A binder that lies across a β-sheet of mixed hydrophobic and polar side chains must cover the greasy patches while finding partners for the polar groups it takes out of water. A bacterial sensory transduction regulator from Porphyromonas presented such a surface, with acidic and basic residues around its rim. All structures and outcomes described here were computed, and none was tested experimentally.

The target sequence was: MSFFDKFKKQGSAAFAPSMVLPAVMEALTEAGFSPVRESATLVKYAEGSVLSYFCYREDEPDFLMAQANFERGAFGTEEELLLLRACAKTNCLQKAGKAYIDEQGDLSFTVENFLPWGTPIGLLTLYMRKALASTIAFFHETLQGLAEEAKVG

The starting design, a 71-residue minibinder, was: SIVPDALKGLKRIAQMEKRLGASEEAIEAIADRLLEVYRSASPEEREAVREKGRRLQRLFGSDRFRAVIEQ

The binder initially docked through its first helix. Its R12, M16 and L20 lay across the sheet, near target Y53, C55 and M65, while its K11 and R19 formed salt bridges to target D106 and E112, respectively. Each variant was built on and compared with the parent sequence, the best design up to that point. Edits always refer to the binder.

Incorporating R12F+A29F was predicted to boost affinity. R12 had rested on target L51, Y53 and N69, whereas F12 kept N69 and turned toward F70, E71 and D106. In the second helix, where alanine had made no lasting contact, F29 lay against target E38 and S39. Binder K11 also gained a salt bridge to target E71. Either ring may have helped by burying more surface, and both were carried forward.

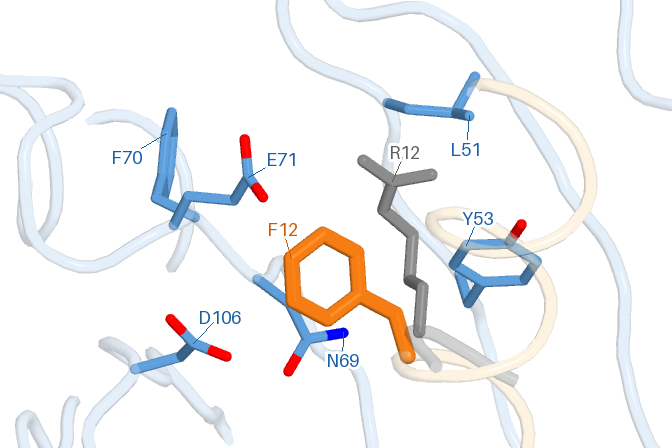
R12F, with the old side chain in gray, the new one in orange and target residues, including Y53, N69, F70 and E71, in blue. These views use one predicted model apiece and draw its polar contacts as dashes; some don't hold up in repeat predictions, and the text doesn't count them.

Following M16V, predicted binding was reduced. Valine touched the same target residues as methionine, Y53, C55 and Q67, while binder F12 lost target D106. These small changes did not clearly explain the result, and M16 was retained.

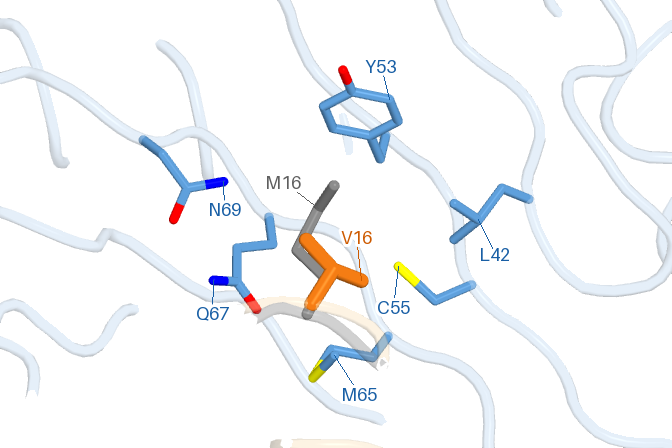
M16V beside target Y53, C55 and Q67.

Owing to K11Q+M16F+R19M, the modelled complex weakened greatly, and the binder could not be placed reliably. The edits removed the charges that had paired with target E71, D106 and E112, and put a rigid ring where methionine had fitted against the sheet. Any of these changes could have been responsible.

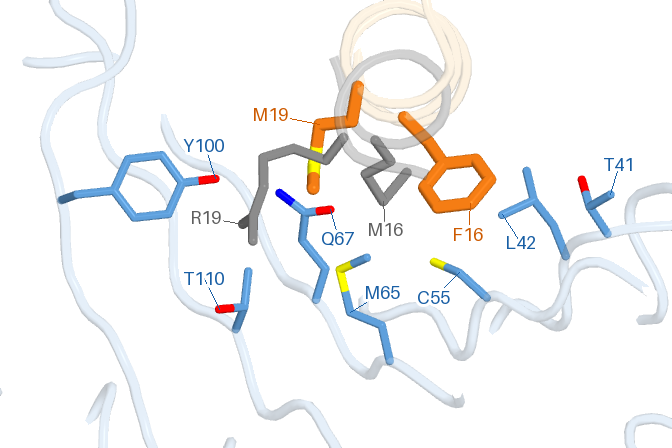
M16F and R19M near target C55, M65, Q67 and Y100.

Following Q15N+F29Q, the binder was expected to bind less tightly. Q15 had only grazed the target, and N15 made a hydrogen bond to target D102. Q29, however, gave up the ring's packing on target E38 and S39 for a faint touch on S39, a loss that may have outweighed the new bond.

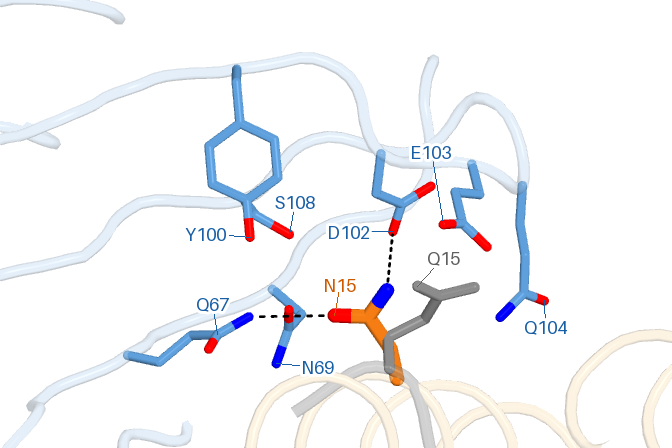
Q15N near target D102, E103 and Q104.

Incorporating F12D+L59E sharply reduced predicted affinity. D12 touched target Y53 and hydrogen-bonded to N69 but abandoned F70, E71 and D106, and binder K11 lost its bridge to target E71. Position 59, in the third helix, remained marginal beside target E103 and Q104. Both edits traded a hydrophobic group for a carboxylate near acidic target residues, which was probably unfavorable.

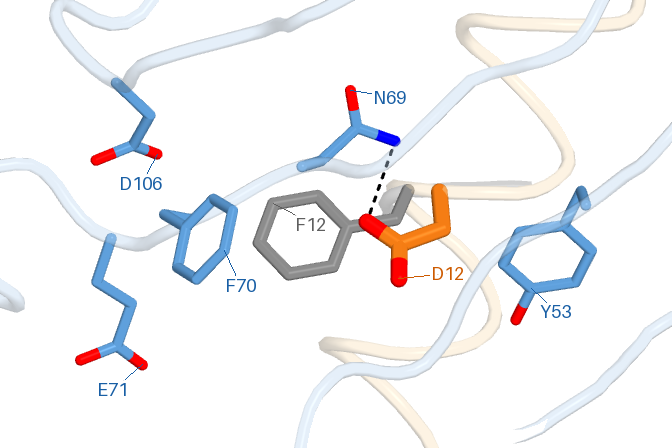
F12D near target Y53, N69, E71 and D106.

Following G9E+Q15A+L20M, predicted binding was enhanced. Glycine had offered no steady contact, but E9 formed a salt bridge to target K44 and a hydrogen bond to Y53, despite the like charge of E38 nearby. The flexible M20 exchanged leucine's contact with target T41 for one with M65, keeping C55 and the backbone hydrogen bond to R57. A15, like glutamine, only brushed the target, and binder K18 gained a bridge to target E103. The edits could not be credited separately, and all entered the parent sequence.

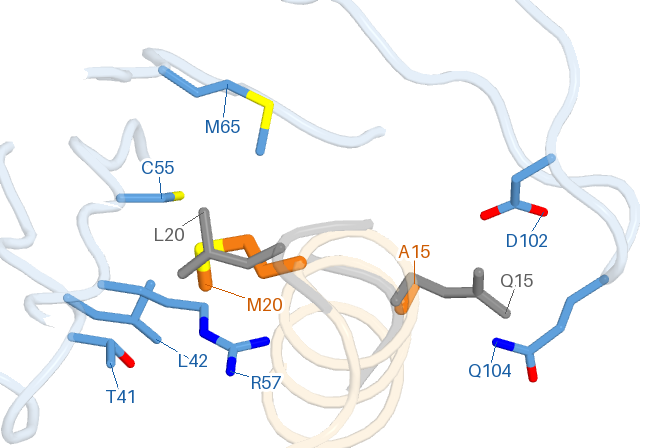
L20M and Q15A with target C55, R57, M65, D102 and Q104.

Owing to F12L+R19W, the predicted complex became far weaker, with no dependable docked arrangement. Leucine offered less surface than the ring that had covered target N69 to E71. Tryptophan could not reproduce the salt bridge from R19 to target E112, and its bulk may have fitted poorly where arginine had hydrogen-bonded to target Y100.

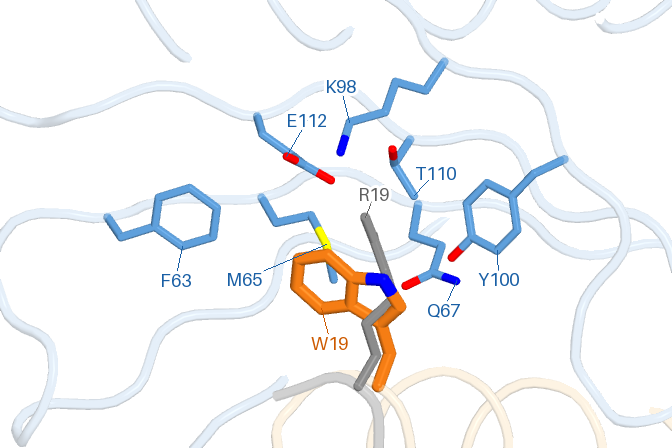
R19W near target K98, Y100 and E112.

Following S23G, the binder was expected to bind about as tightly as the parent sequence. This loop serine had only skimmed target R57. Glycine lost that touch, while binder G21 gained a backbone hydrogen bond to the same residue. The edit was not kept.

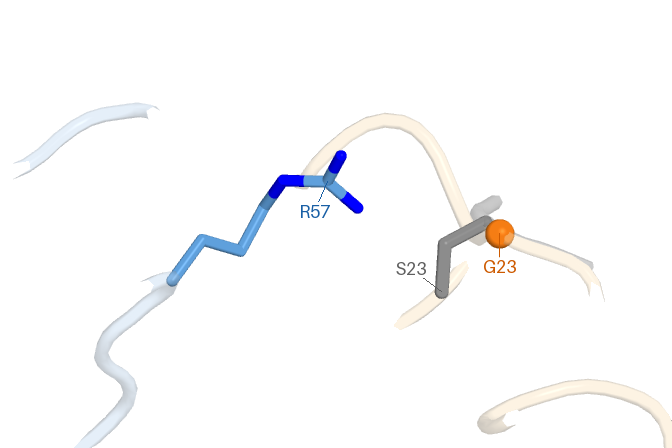
S23G beside target R57.

Incorporating K52Q left predicted affinity essentially unchanged. Neither side chain at this third-helix position made steady contact with the target, and lysine was retained.

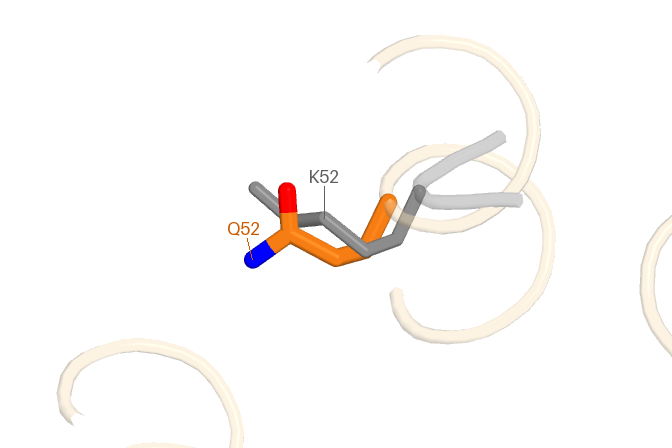
K52Q, with no target residue close enough to be drawn.

Following E9D+F12L+E17A, predicted binding was greatly reduced, and no trustworthy placement emerged. The shorter aspartate may have fallen short of target K44 and Y53, and alanine could not make the side-chain hydrogen bond of E17 to target T41. F12L had again accompanied a collapse, which cast suspicion on it without isolating it.

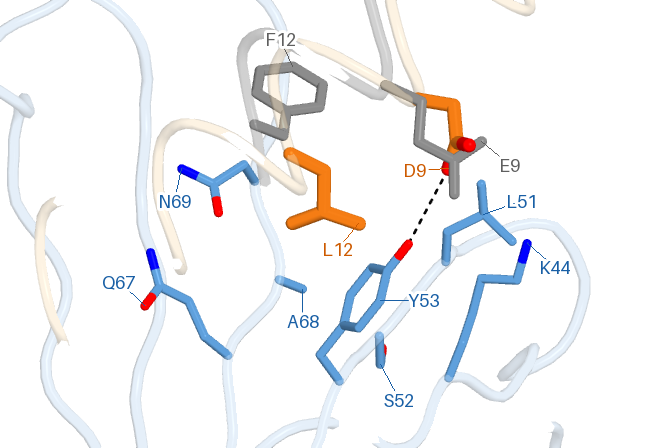
F12L and E9D near target K44, L51, Y53 and N69.

Owing to E17W+R19E+S23G, the modelled complex weakened markedly. W17 rested on target L42 in place of the hydrogen bond to T41. E19 still touched target Y100 but lost the hydrogen bond to it and the bridge to E112, whose charge it now shared. Since S23G alone had been neutral, the helix edits were the likelier cause.

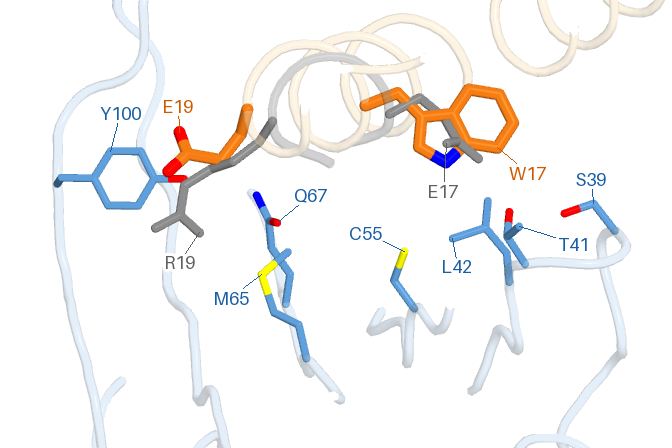
R19E and E17W near target T41, L42, M65 and Y100.

Following M16V, now made in the parent sequence containing E9, A15 and M20, the binder was predicted to bind more tightly. Methionine in this background reached target Y53 and Q67 but no longer C55, and valine restored that contact. Binder K11 gained a backbone hydrogen bond to target Q104 and binder I13 met target E38, although binder R19 left target Y100. The compact side chain may have let the helix settle better among its new neighbors. An edit that had earlier been unfavorable was thus carried forward, suggesting that the best size here depended on context.

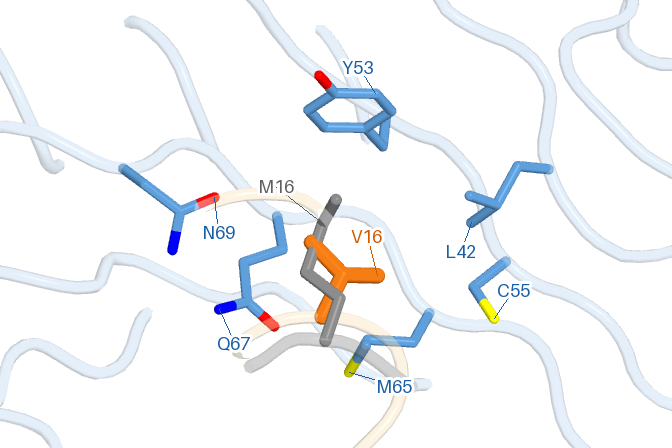
M16V with target Y53, C55, M65 and Q67.

Incorporating A15G did not appreciably alter predicted affinity. Both residues made only glancing contact with target Q67, N69, D102 and Q104, so the methyl group apparently contributed little. Alanine stayed.

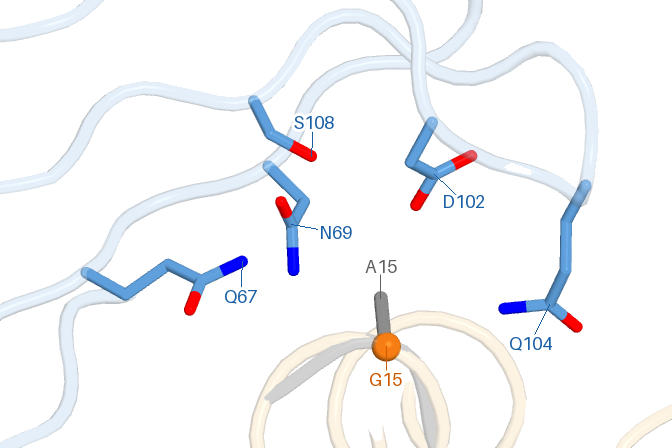
A15G near target Q67, N69, D102 and Q104.

Following A15R, predicted binding was reduced. Unlike alanine, arginine pressed against target D102 and Q104 and formed salt bridges to D102 and D106. Binder K11, however, lost its packing on target E71 and its backbone bond to Q104, and binder K18 no longer lay against target E103. The long side chain seemed to gain its contacts at the expense of its neighbors.

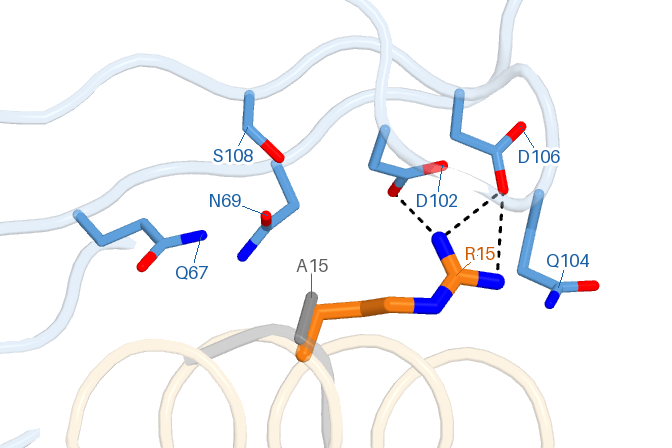
A15R near target D102, Q104 and D106.

Owing to A14N+V16S, the computed complex weakened severely. Position 14 stayed at the fringe of target Q104, while S16 exchanged valine's packing on target Y53, C55 and Q67 for a hydrogen bond to N69. Binder K11 and L59 also lost contact with target Q104. Leaving the center of the site without hydrophobic cover was the most plausible cause, although the edits were not separated.

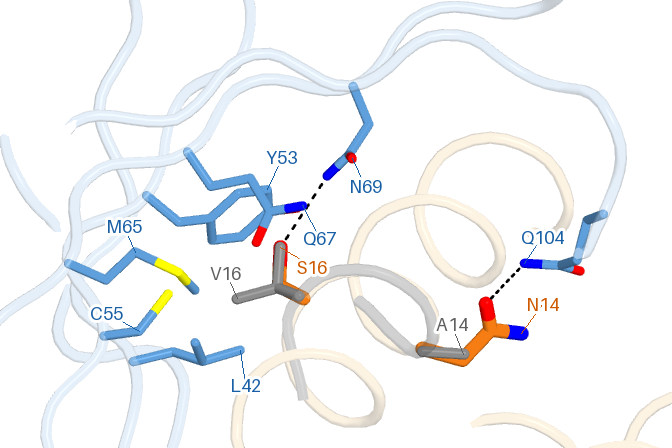
V16S and A14N near target Y53, C55, Q67, N69 and Q104.

Following A22K, the binder was expected to bind much as the parent sequence did. Lysine, like alanine, hardly reached target R57 from its loop. Binder E17 and G21 gained polar contacts with that residue, without a net benefit, and the edit was dropped.

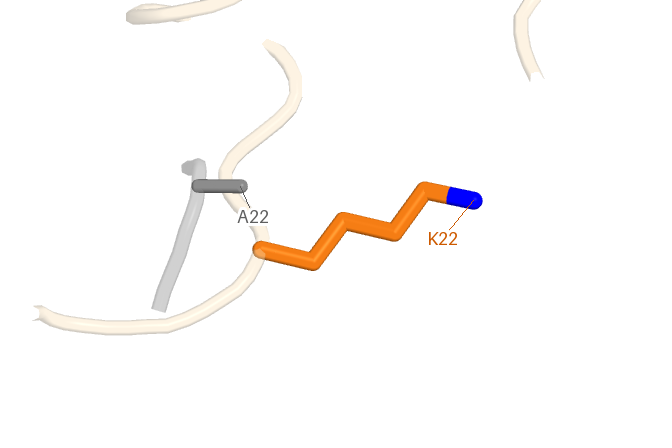
A22K, with no target residue near enough to be shown.

Incorporating K11Y+A15Q greatly reduced predicted affinity. Tyrosine rested on target Q104 but forfeited the salt bridges to E71 and D106, and binder F12 also lost target E71. Q15 added a hydrogen bond to target D102. Glutamine had occupied this position in earlier parent sequences, so the missing lysine charge was the stronger suspect.

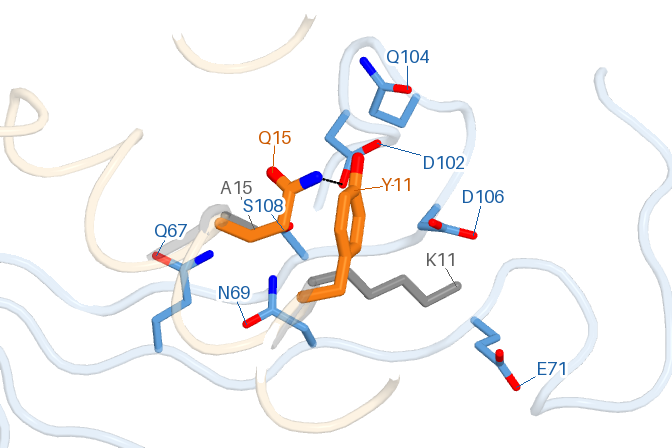
K11Y and A15Q near target E71, D102, Q104 and D106.

The best design overall combined G9E+R12F+Q15A+M16V+L20M+A29F. It had a confidently modelled interface and was predicted to bind far better than the starting design.

Its sequence was: SIVPDALKELKFIAAVEKRMGASEEAIEFIADRLLEVYRSASPEEREAVREKGRRLQRLFGSDRFRAVIEQ

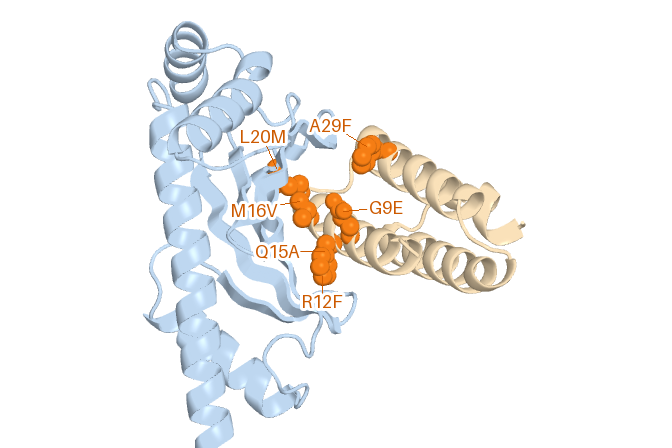
The final complex, with the target in pale blue, the binder in pale orange and side chains that differ from the start as orange spheres.

Taken together, the predictions favored a first helix that laid hydrophobic side chains across the target sheet: phenylalanine at binder position 12 against target N69, F70 and E71, valine at 16 against Y53, C55 and Q67, and methionine at 20 against C55, F63 and M65. Valine was preferred only once positions 9, 15 and 20 had changed. Binder I13 and F29 extended the cover toward target E38. Around this core, the favored designs matched charges, pairing binder E9 with target K44, binder K11 with target E71 and D106, and binder R19 with target E112, while binder E17 hydrogen-bonded to target T41. Binder position 15 suited a small residue, and the edits at 22, 23 and 52 made little difference.

The predictions disfavored arginine at 15, and every variant that removed the positive charge at 11 or 19, the ring at 12 or the hydrophobic character of 16 fared far worse, although each carried other edits too. A new hydrogen bond or salt bridge was generally a poor exchange when it came with the loss of established packing.